Student: How does the starting design sit on its target, a DUF2795 domain-containing protein from Legionella?

Target sequence: MSRSQDINPIEVQKYLKGINFPASKQNIIDCAKKNGAPSEVVDTIKNIKEEQFSSPTDISKHINKH

Starting nanobody: QVQLQESGGGLVQAGGSLRLSCAASGSLSSSDMETWYRQAPGKQREWVATMYPDGDLMYASSVEGRFTLSRDNAKNTVYLQMNSLKPEDTAVYYCNLLRGSREYWGQGTQVTVSS

Predicted starting complex, target first:
């Protein structure tokens, strides 16, 4: 069984189709859930410190920062 | 370590087309995200379009259907084809590259769309 790794930012972005920017973290969470994101992806978004995002790149640069 | 050079901006009449280029100083990485932003005078910089490492594309609603991203890996260059240009598209366009946690910015290229 493959070992889990940190979530790839690309995998998170696949669940954000239809989102508009600027976006709040809650907007992103709602969009991800609507697109069928698993709880692991939703939790990754919840753990981002930033609360507002101006682009898909803005989301990706903050993913997996602890 | 990565330098970005935008080109292709200029003056064009409404309804016209321009192709912007963003050339990277080295090979584009399979993990790179390339994004175009624009900023009009007196306005906040806004997102235009993003190319993901897997080639997936996203566009702001204001440009979708008119602007197209593409990539030439042999030239380490990403293109923004802008069609059906409107005066509202007038802005300085910036190329941005995200590699891992590092952002790189170009200097910007002016696009002016006259009526």
């Amino acid at each position: 069984m493959s070992r889990s790794q940190d979530i790839n930012p690309i995998e998170v972005q696949k669940y954000l189709k239809g989102i508009n920017f600027p976006a709040s973290k809650q907007n992103i969470i709602d969009c991800a859930k609507k697109n069928g994101a698993p709880s692991e992806v939703v939790d990754t978004i919840k753990n981002i410190k930033e609360e507002q995002f101006s682009s898909p790149t803005d989301i990706s640069k903050h993913i997996n920062k602890h | 370590q990565v330098q970005l050079q935008e080109s292709g901006g200029g003056l064009v009449q409404a309804g016209g087309s321009l192709r912007l280029s963003c050339a990277a100083s080295g090979s584009l990485s399979s993990s790179d995200m390339e994004t175009w932003y624009r900023q009009a005078p007196g306005k906040q910089r806004e997102w235009v379009a993003t190319m993901y490492p897997d080639g997936d594309l996203m566009y702001a609603s204001s440009v979708e259907g008119r602007f197209t991203l593409s990539r030439d890996n042999a030239k380490n260059t990403v293109y923004l084809q802008m069609n059906s240009l409107k005066p509202e598209d007038t802005a300085v366009y910036y190329c941005n590259l995200l590699r891992g946690s590092r952002e790189y910015w170009g200097q910007g290229t002016q696009v002016t769309v006259s009526s």

Tutor: Every structure and binding effect here is computed rather than measured, and numbering runs sequentially along each chain. The nanobody meets a mostly helical surface. Its CDR1 lies against target Thr57 and Ser60, CDR2 against Ile10, Gln13 and Pro56, and CDR3 against Thr57, Ser60 and Lys61. In its framework, Tyr37 hydrogen-bonds to target Ser55, and Trp47 rests on Phe21, Ser55 and Pro56.

Student: What does the candidate S31D/D56G do?

Tutor: Binder Ser31 in CDR1 has no lasting contact, and Asp56 in CDR2 only grazes target Lys17. Predicted affinity increases, making this the running best. Neither new residue holds the target, but binder Asp54 now meets Ile10 and Met58 meets Leu16, while Glu103 nears the like-charged target Asp58. Glycine may let CDR2 settle, though the replacements' effects cannot be separated.

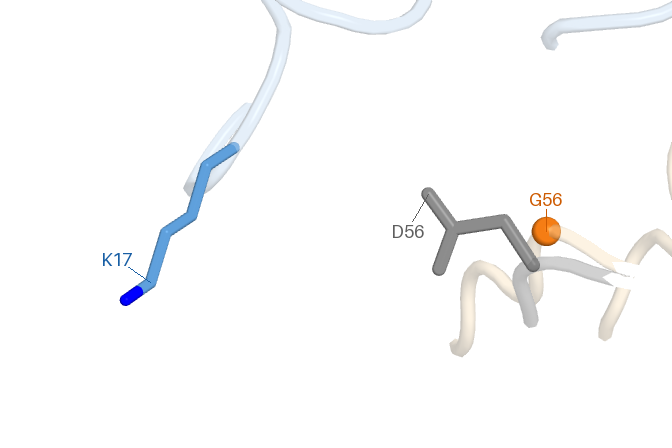
D56G near target Lys17, with the old side chain gray, the new residue orange and the target blue. Here and below, any dashes link polar atoms that lie close in one sampled model; the discussion ignores those that don't recur across predictions.

Student: And T35I/Y52H/M58E?

Tutor: Binder Thr35 hydrogen-bonds to Thr57, Tyr52 lies on Gln13 and Pro56, and Met58 on Leu16 and Pro56. Predicted affinity decreases sharply, and no reliable pose emerges. Losing a hydroxyl while putting charge beside nonpolar residues could both be costly.

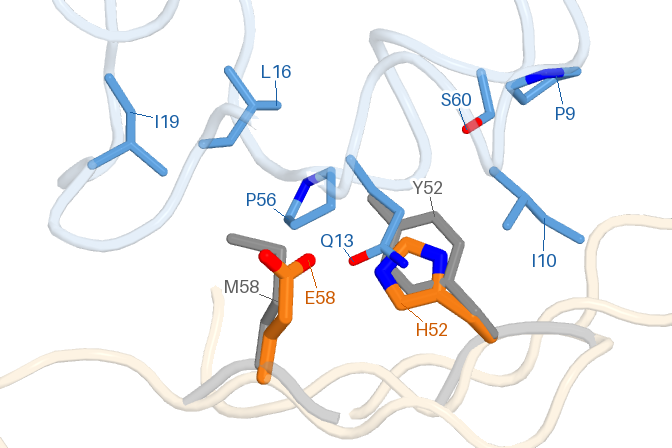
M58E/Y52H laid onto the earlier pose, near target Gln13, Leu16 and Pro56.

Student: How about M33Y/T50F/E103Q?

Tutor: Binder Met33 touches Thr57 and Ser60, Thr50 in CDR2 touches Pro56, and Glu103 in CDR3 forms a salt bridge with Lys61. There is a large decrease in predicted affinity, with the binding position left uncertain. The rings may crowd the interface, and glutamine lacks the charge for the bridge.

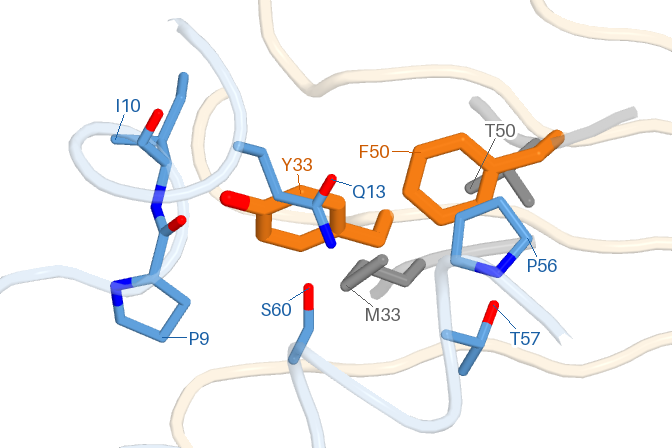
M33Y/T50F with target Pro56, Thr57 and Ser60.

Student: What happens with M58Q/S101G?

Tutor: Binder Met58 covers Leu16 and Pro56, while Ser101 in CDR3 has no regular partner. Predicted affinity decreases. Gln58 hydrogen-bonds to the backbone of target Ile19 but gives up the nonpolar packing, probably a poor trade. Gly101 makes no steady contact, though it could contribute by loosening the loop.

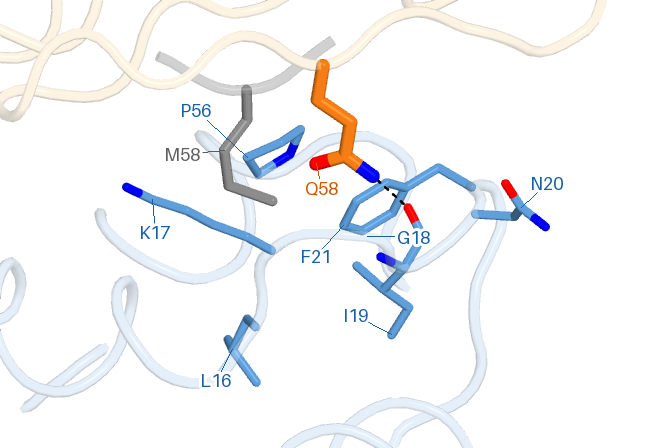
M58Q beside target Leu16, Ile19 and Pro56.

Student: What about Y52F alone?

Tutor: The binder's tyrosine sits against Gln13 and Pro56. Without its hydroxyl, predicted affinity is about the same, so the running best stands. Phenylalanine keeps the same partners, suggesting that the ring does the work.

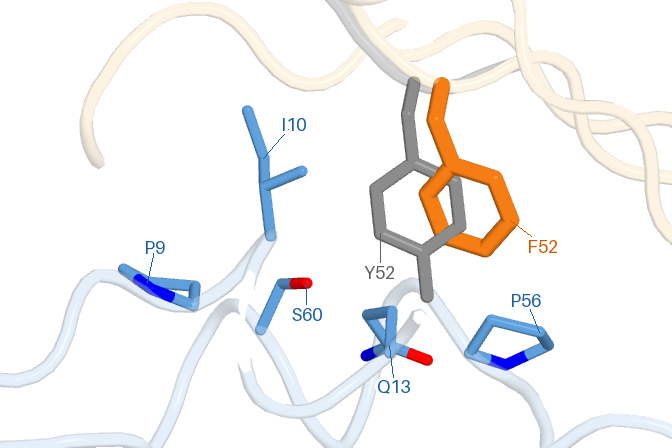
Y52F against target Gln13 and Pro56.

Student: How does T35K/Y52H fare?

Tutor: This replaces the binder's hydrogen bond to Thr57 and its ring on Gln13 and Pro56. Predicted affinity decreases steeply, and the complex cannot be placed with confidence. Lysine may be too long for threonine's space, and histidine too polar for tyrosine's, but neither appears alone.

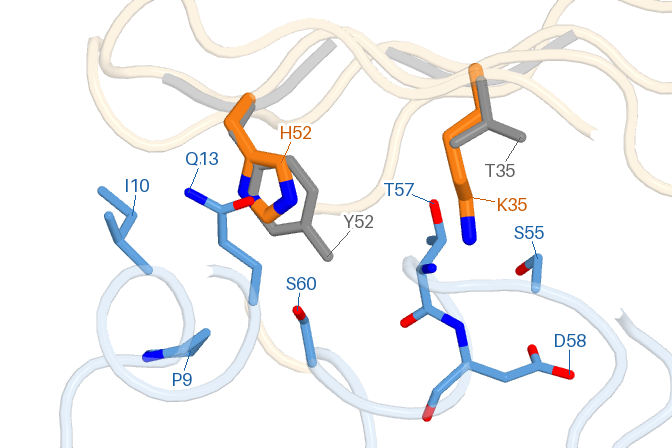
Y52H/T35K laid onto the earlier pose, near target Gln13, Ser55 and Thr57.

Student: And D54N?

Tutor: Binder Asp54 in CDR2 leans on Ile10. Predicted affinity hardly moves, and the replacement is not kept. Asparagine makes the same contact, so the charge seems unimportant.

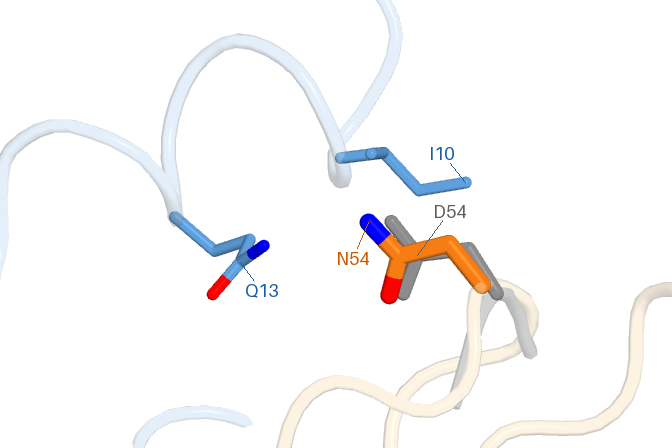
D54N next to target Ile10 and Gln13.

Student: What comes of T50N/Y52K?

Tutor: Both original binder residues touch Pro56, and Tyr52 also touches Gln13. The result is a large decrease in predicted affinity, without a dependable pose. An amide and a charged chain are probably poor covers for proline's nonpolar ring.

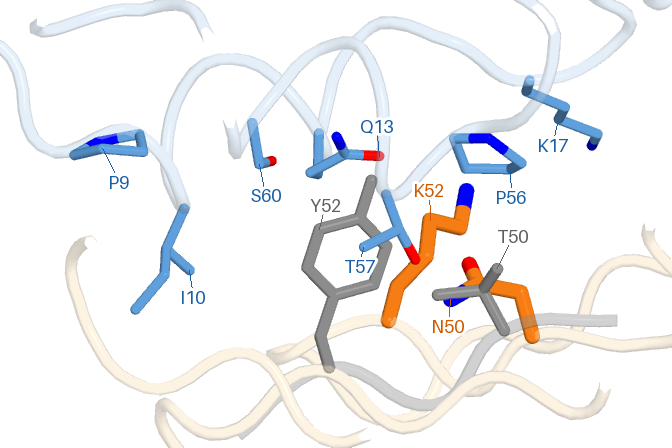
Y52K/T50N around target Gln13, Pro56 and Thr57.

Student: What does M33H do?

Tutor: Binder Met33 lies across Thr57 and Ser60. With histidine there, predicted affinity increases, and this becomes the running best. His33 keeps that packing and adds a hydrogen bond to Ser60. Binder Thr50 trades its Pro56 contact for a hydrogen bond to Thr57, and Glu103 is no longer close to target Asp58. A polar ring appears to suit these target hydroxyls better than methionine does.

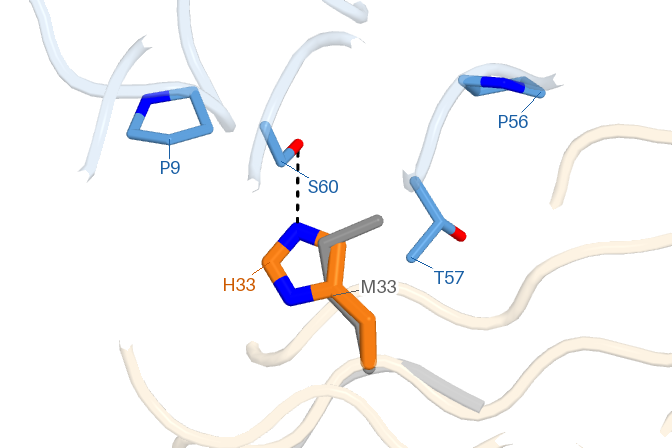
M33H facing target Thr57 and Ser60.

Student: How about L57T/L98W/R102V?

Tutor: Binder Leu57 in CDR2 and Arg102 in CDR3 have no steady contacts, whereas Leu98 in CDR3 nestles against Thr57, Ser60 and Lys61. Predicted affinity decreases greatly. Thr57 and Val102 of the binder also lack partners, and Trp98 keeps leucine's. However, binder Thr50 loses its hydrogen bond, Tyr52 loses a contact with Ile10, and Gly100 loses a backbone hydrogen bond to Asn64. Tryptophan may be displacing its neighbours.

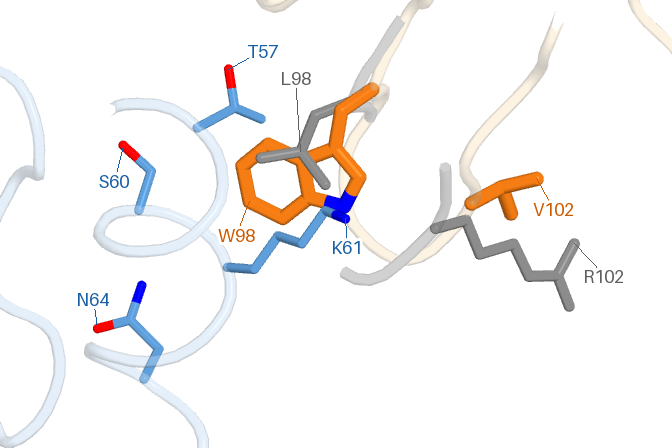
L98W/R102V with target Thr57, Ser60, Lys61 and Asn64.

Student: And D54N/L98I/E103I?

Tutor: Binder Asp54 touches Ile10, Leu98 touches Thr57, Ser60 and Lys61, and Glu103 pairs with Lys61. A steep decrease in predicted affinity follows, with no trustworthy pose. D54N alone was neutral earlier, so suspicion falls on the missing charge or isoleucine's different branching at position 98.

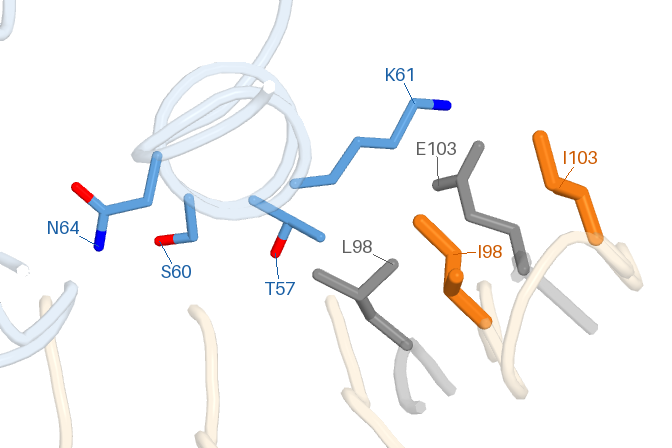
L98I/E103I near target Thr57, Ser60 and Lys61.

Student: What happens with G56E/L98N/G100F?

Tutor: Binder Gly56 just brushes Gln13, Leu98 lies on the helix from Thr57 to Lys61, and Gly100 bonds to Asn64 through its backbone. Predicted affinity decreases markedly, and the model finds no convincing placement. Replacing glycines may strain the loops, while asparagine offers less nonpolar surface than leucine.

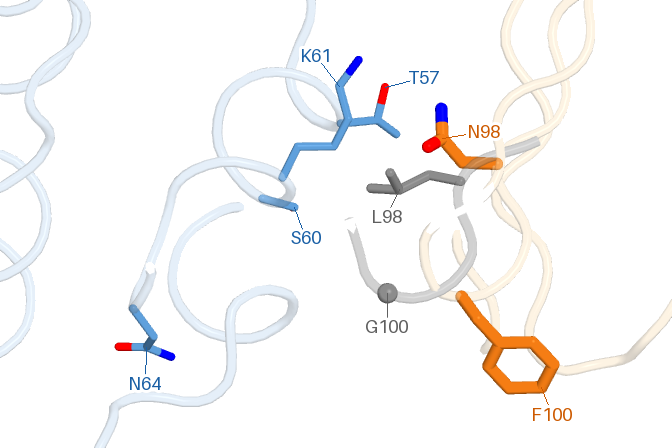
L98N/G100F near target Ser60, Lys61 and Asn64.

Student: What about Y52F/L57T/R102V?

Tutor: Binder Tyr52 now touches Ile10 as well as Gln13 and Pro56, while Leu57 and Arg102 have no stable partners. Predicted affinity increases, so all three replacements enter the running best. Phe52 retains Gln13 and Pro56, and the other two still make no steady contact. These contacts do not explain the gain. Y52F was neutral on an earlier background, so the other replacements, or the combination, may act indirectly.

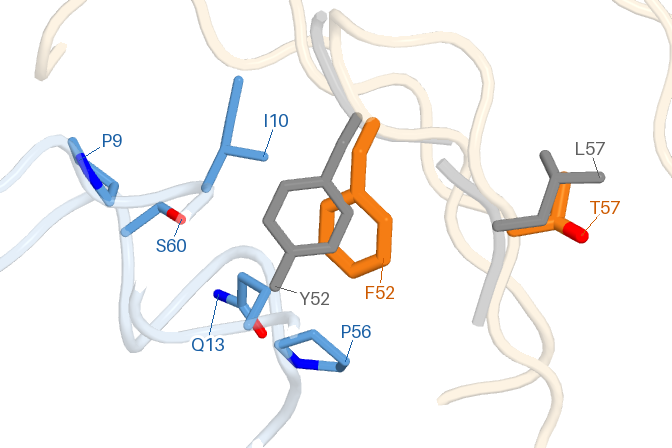
Y52F/L57T with target Ile10, Gln13 and Pro56.

Student: How does L98W fare by itself?

Tutor: Binder Leu98 still sits on Thr57, Ser60 and Lys61. With tryptophan, predicted affinity decreases. It reaches the same residues, but the hydrogen bonds from binder Thr50 and Gly100 disappear, as does a contact between Ser101 and target Lys65. The large ring seems to fit only at its neighbours' expense.

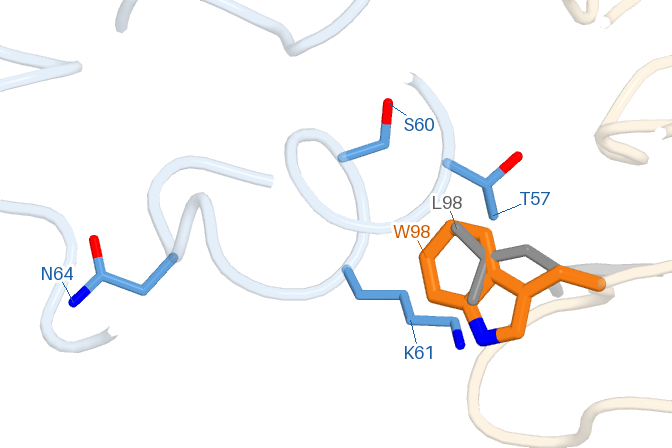
L98W against target Thr57, Ser60 and Lys61.

Student: And D32A/L98W/G100R?

Tutor: Binder Asp32 in CDR1 has no lasting contact, Leu98 holds its patch of helix, and Gly100 bonds to Asn64. Here predicted affinity decreases. Trp98 keeps leucine's partners, while Ala32 and Arg100 find none. Binder Thr50 loses its hydrogen bond, Ser101 leaves Lys65, and Glu103 no longer packs against Lys61. Tryptophan alone could account for the decrease.

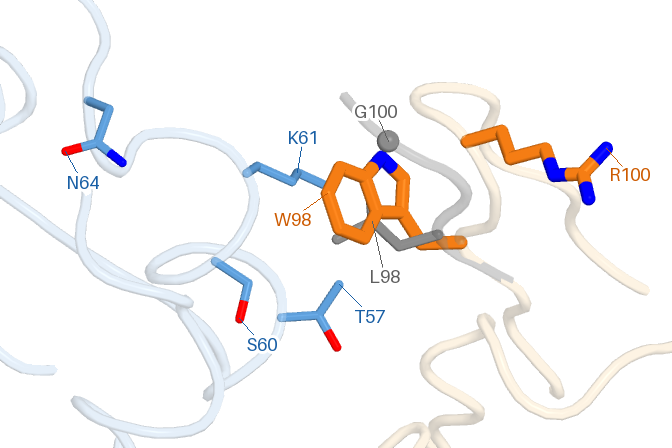
L98W/G100R near target Ser60, Lys61 and Asn64.

Student: What does F52Y/L98F/S101G do?

Tutor: Binder Phe52 lies on Gln13 and Pro56, Leu98 on Thr57, Ser60 and Lys61, and Ser101 now on Asn64 and Lys65. Predicted affinity decreases by a wide margin. Tyr52 keeps the same partners, but Phe98 misses Ser60, Gly101 loses serine's contacts, and the hydrogen bonds from Thr50 and Gly100 vanish. A weakened CDR3 grip is the likely cause.

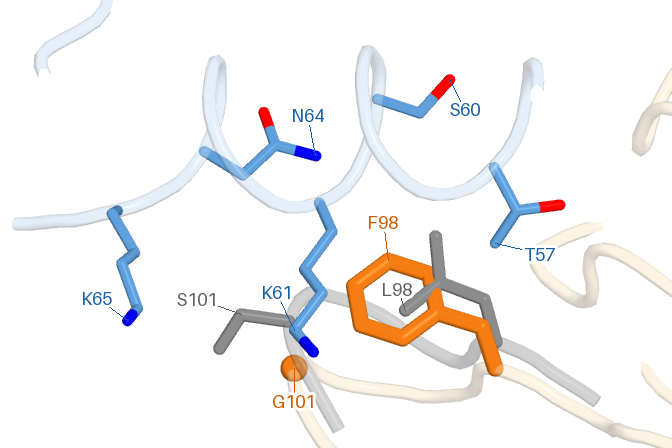
L98F/S101G with target Thr57, Lys61, Asn64 and Lys65.

Student: How about H33E/L98Y/G100R?

Tutor: Binder His33 packs on Thr57 and Ser60 and hydrogen-bonds to the latter, Leu98 spans both and Lys61, and Gly100 bonds to Asn64. Predicted affinity is essentially unchanged, and the running best stays. Glu33 hydrogen-bonds to Thr57 and Ser60, Tyr98 keeps leucine's partners, and Arg100 has none. Binder Thr50 swaps its hydrogen bond for packing on Pro56, and Ser101 leaves Lys65. Glutamate's bonds may offset the losses, or tyrosine may simply fit better than the other rings.

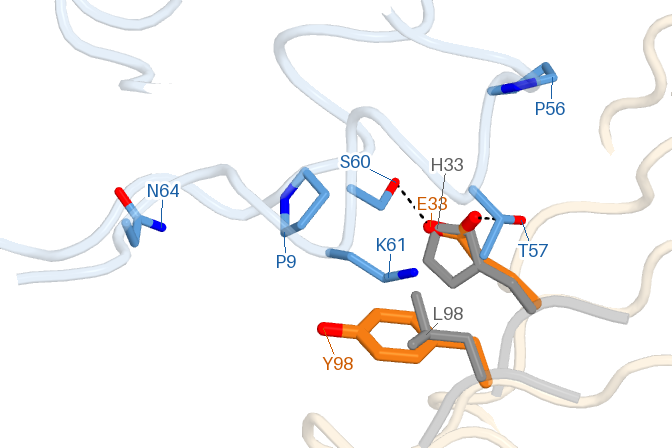
L98Y/H33E with target Thr57, Ser60 and Lys61.

Student: Which design comes out best overall?

Tutor: The one carrying S31D/M33H/Y52F/D56G/L57T/R102V. Its predicted affinity is far above the starting design's, although confidence in the modelled interface is only moderate.

Final nanobody: QVQLQESGGGLVQAGGSLRLSCAASGSLSSDDHETWYRQAPGKQREWVATMFPDGGTMYASSVEGRFTLSRDNAKNTVYLQMNSLKPEDTAVYYCNLLRGSVEYWGQGTQVTVSS

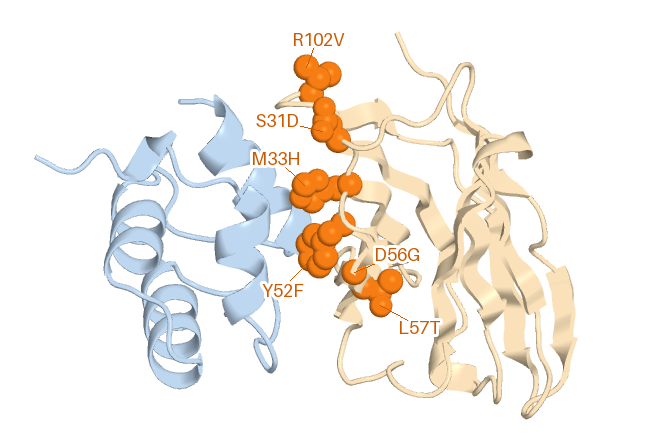
The whole final complex, with the target pale blue, the binder pale orange and side chains that differ from the start as orange spheres.

Student: So what does this target want from a binder?

Tutor: The predictions favor hydrogen-bonding partners for its hydroxyls: histidine at binder position 33 for Ser60, small threonines at 35 and 50 for Thr57, and Tyr37 for Ser55. Around target Pro56 they favor nonpolar cover from Trp47, a phenylalanine or tyrosine ring at 52, and Met58, which also reaches Leu16. Binder Pro53 and Asp54 meet Ile10, where asparagine at 54 seems to serve equally well. In CDR3, they favor leucine at 98, Gly100 and Ser101 beside target Asn64 and Lys65, and glutamate at 103 opposite Lys61.

They argue against tryptophan at 98, and more tentatively against histidine or lysine at 52, polar residues at 58, larger side chains at 35 and 50, and removing the charge at 103, since those replacements come only in combinations. Preserving a residue's own contacts is not enough, as its neighbours' hydrogen bonds appear to matter too.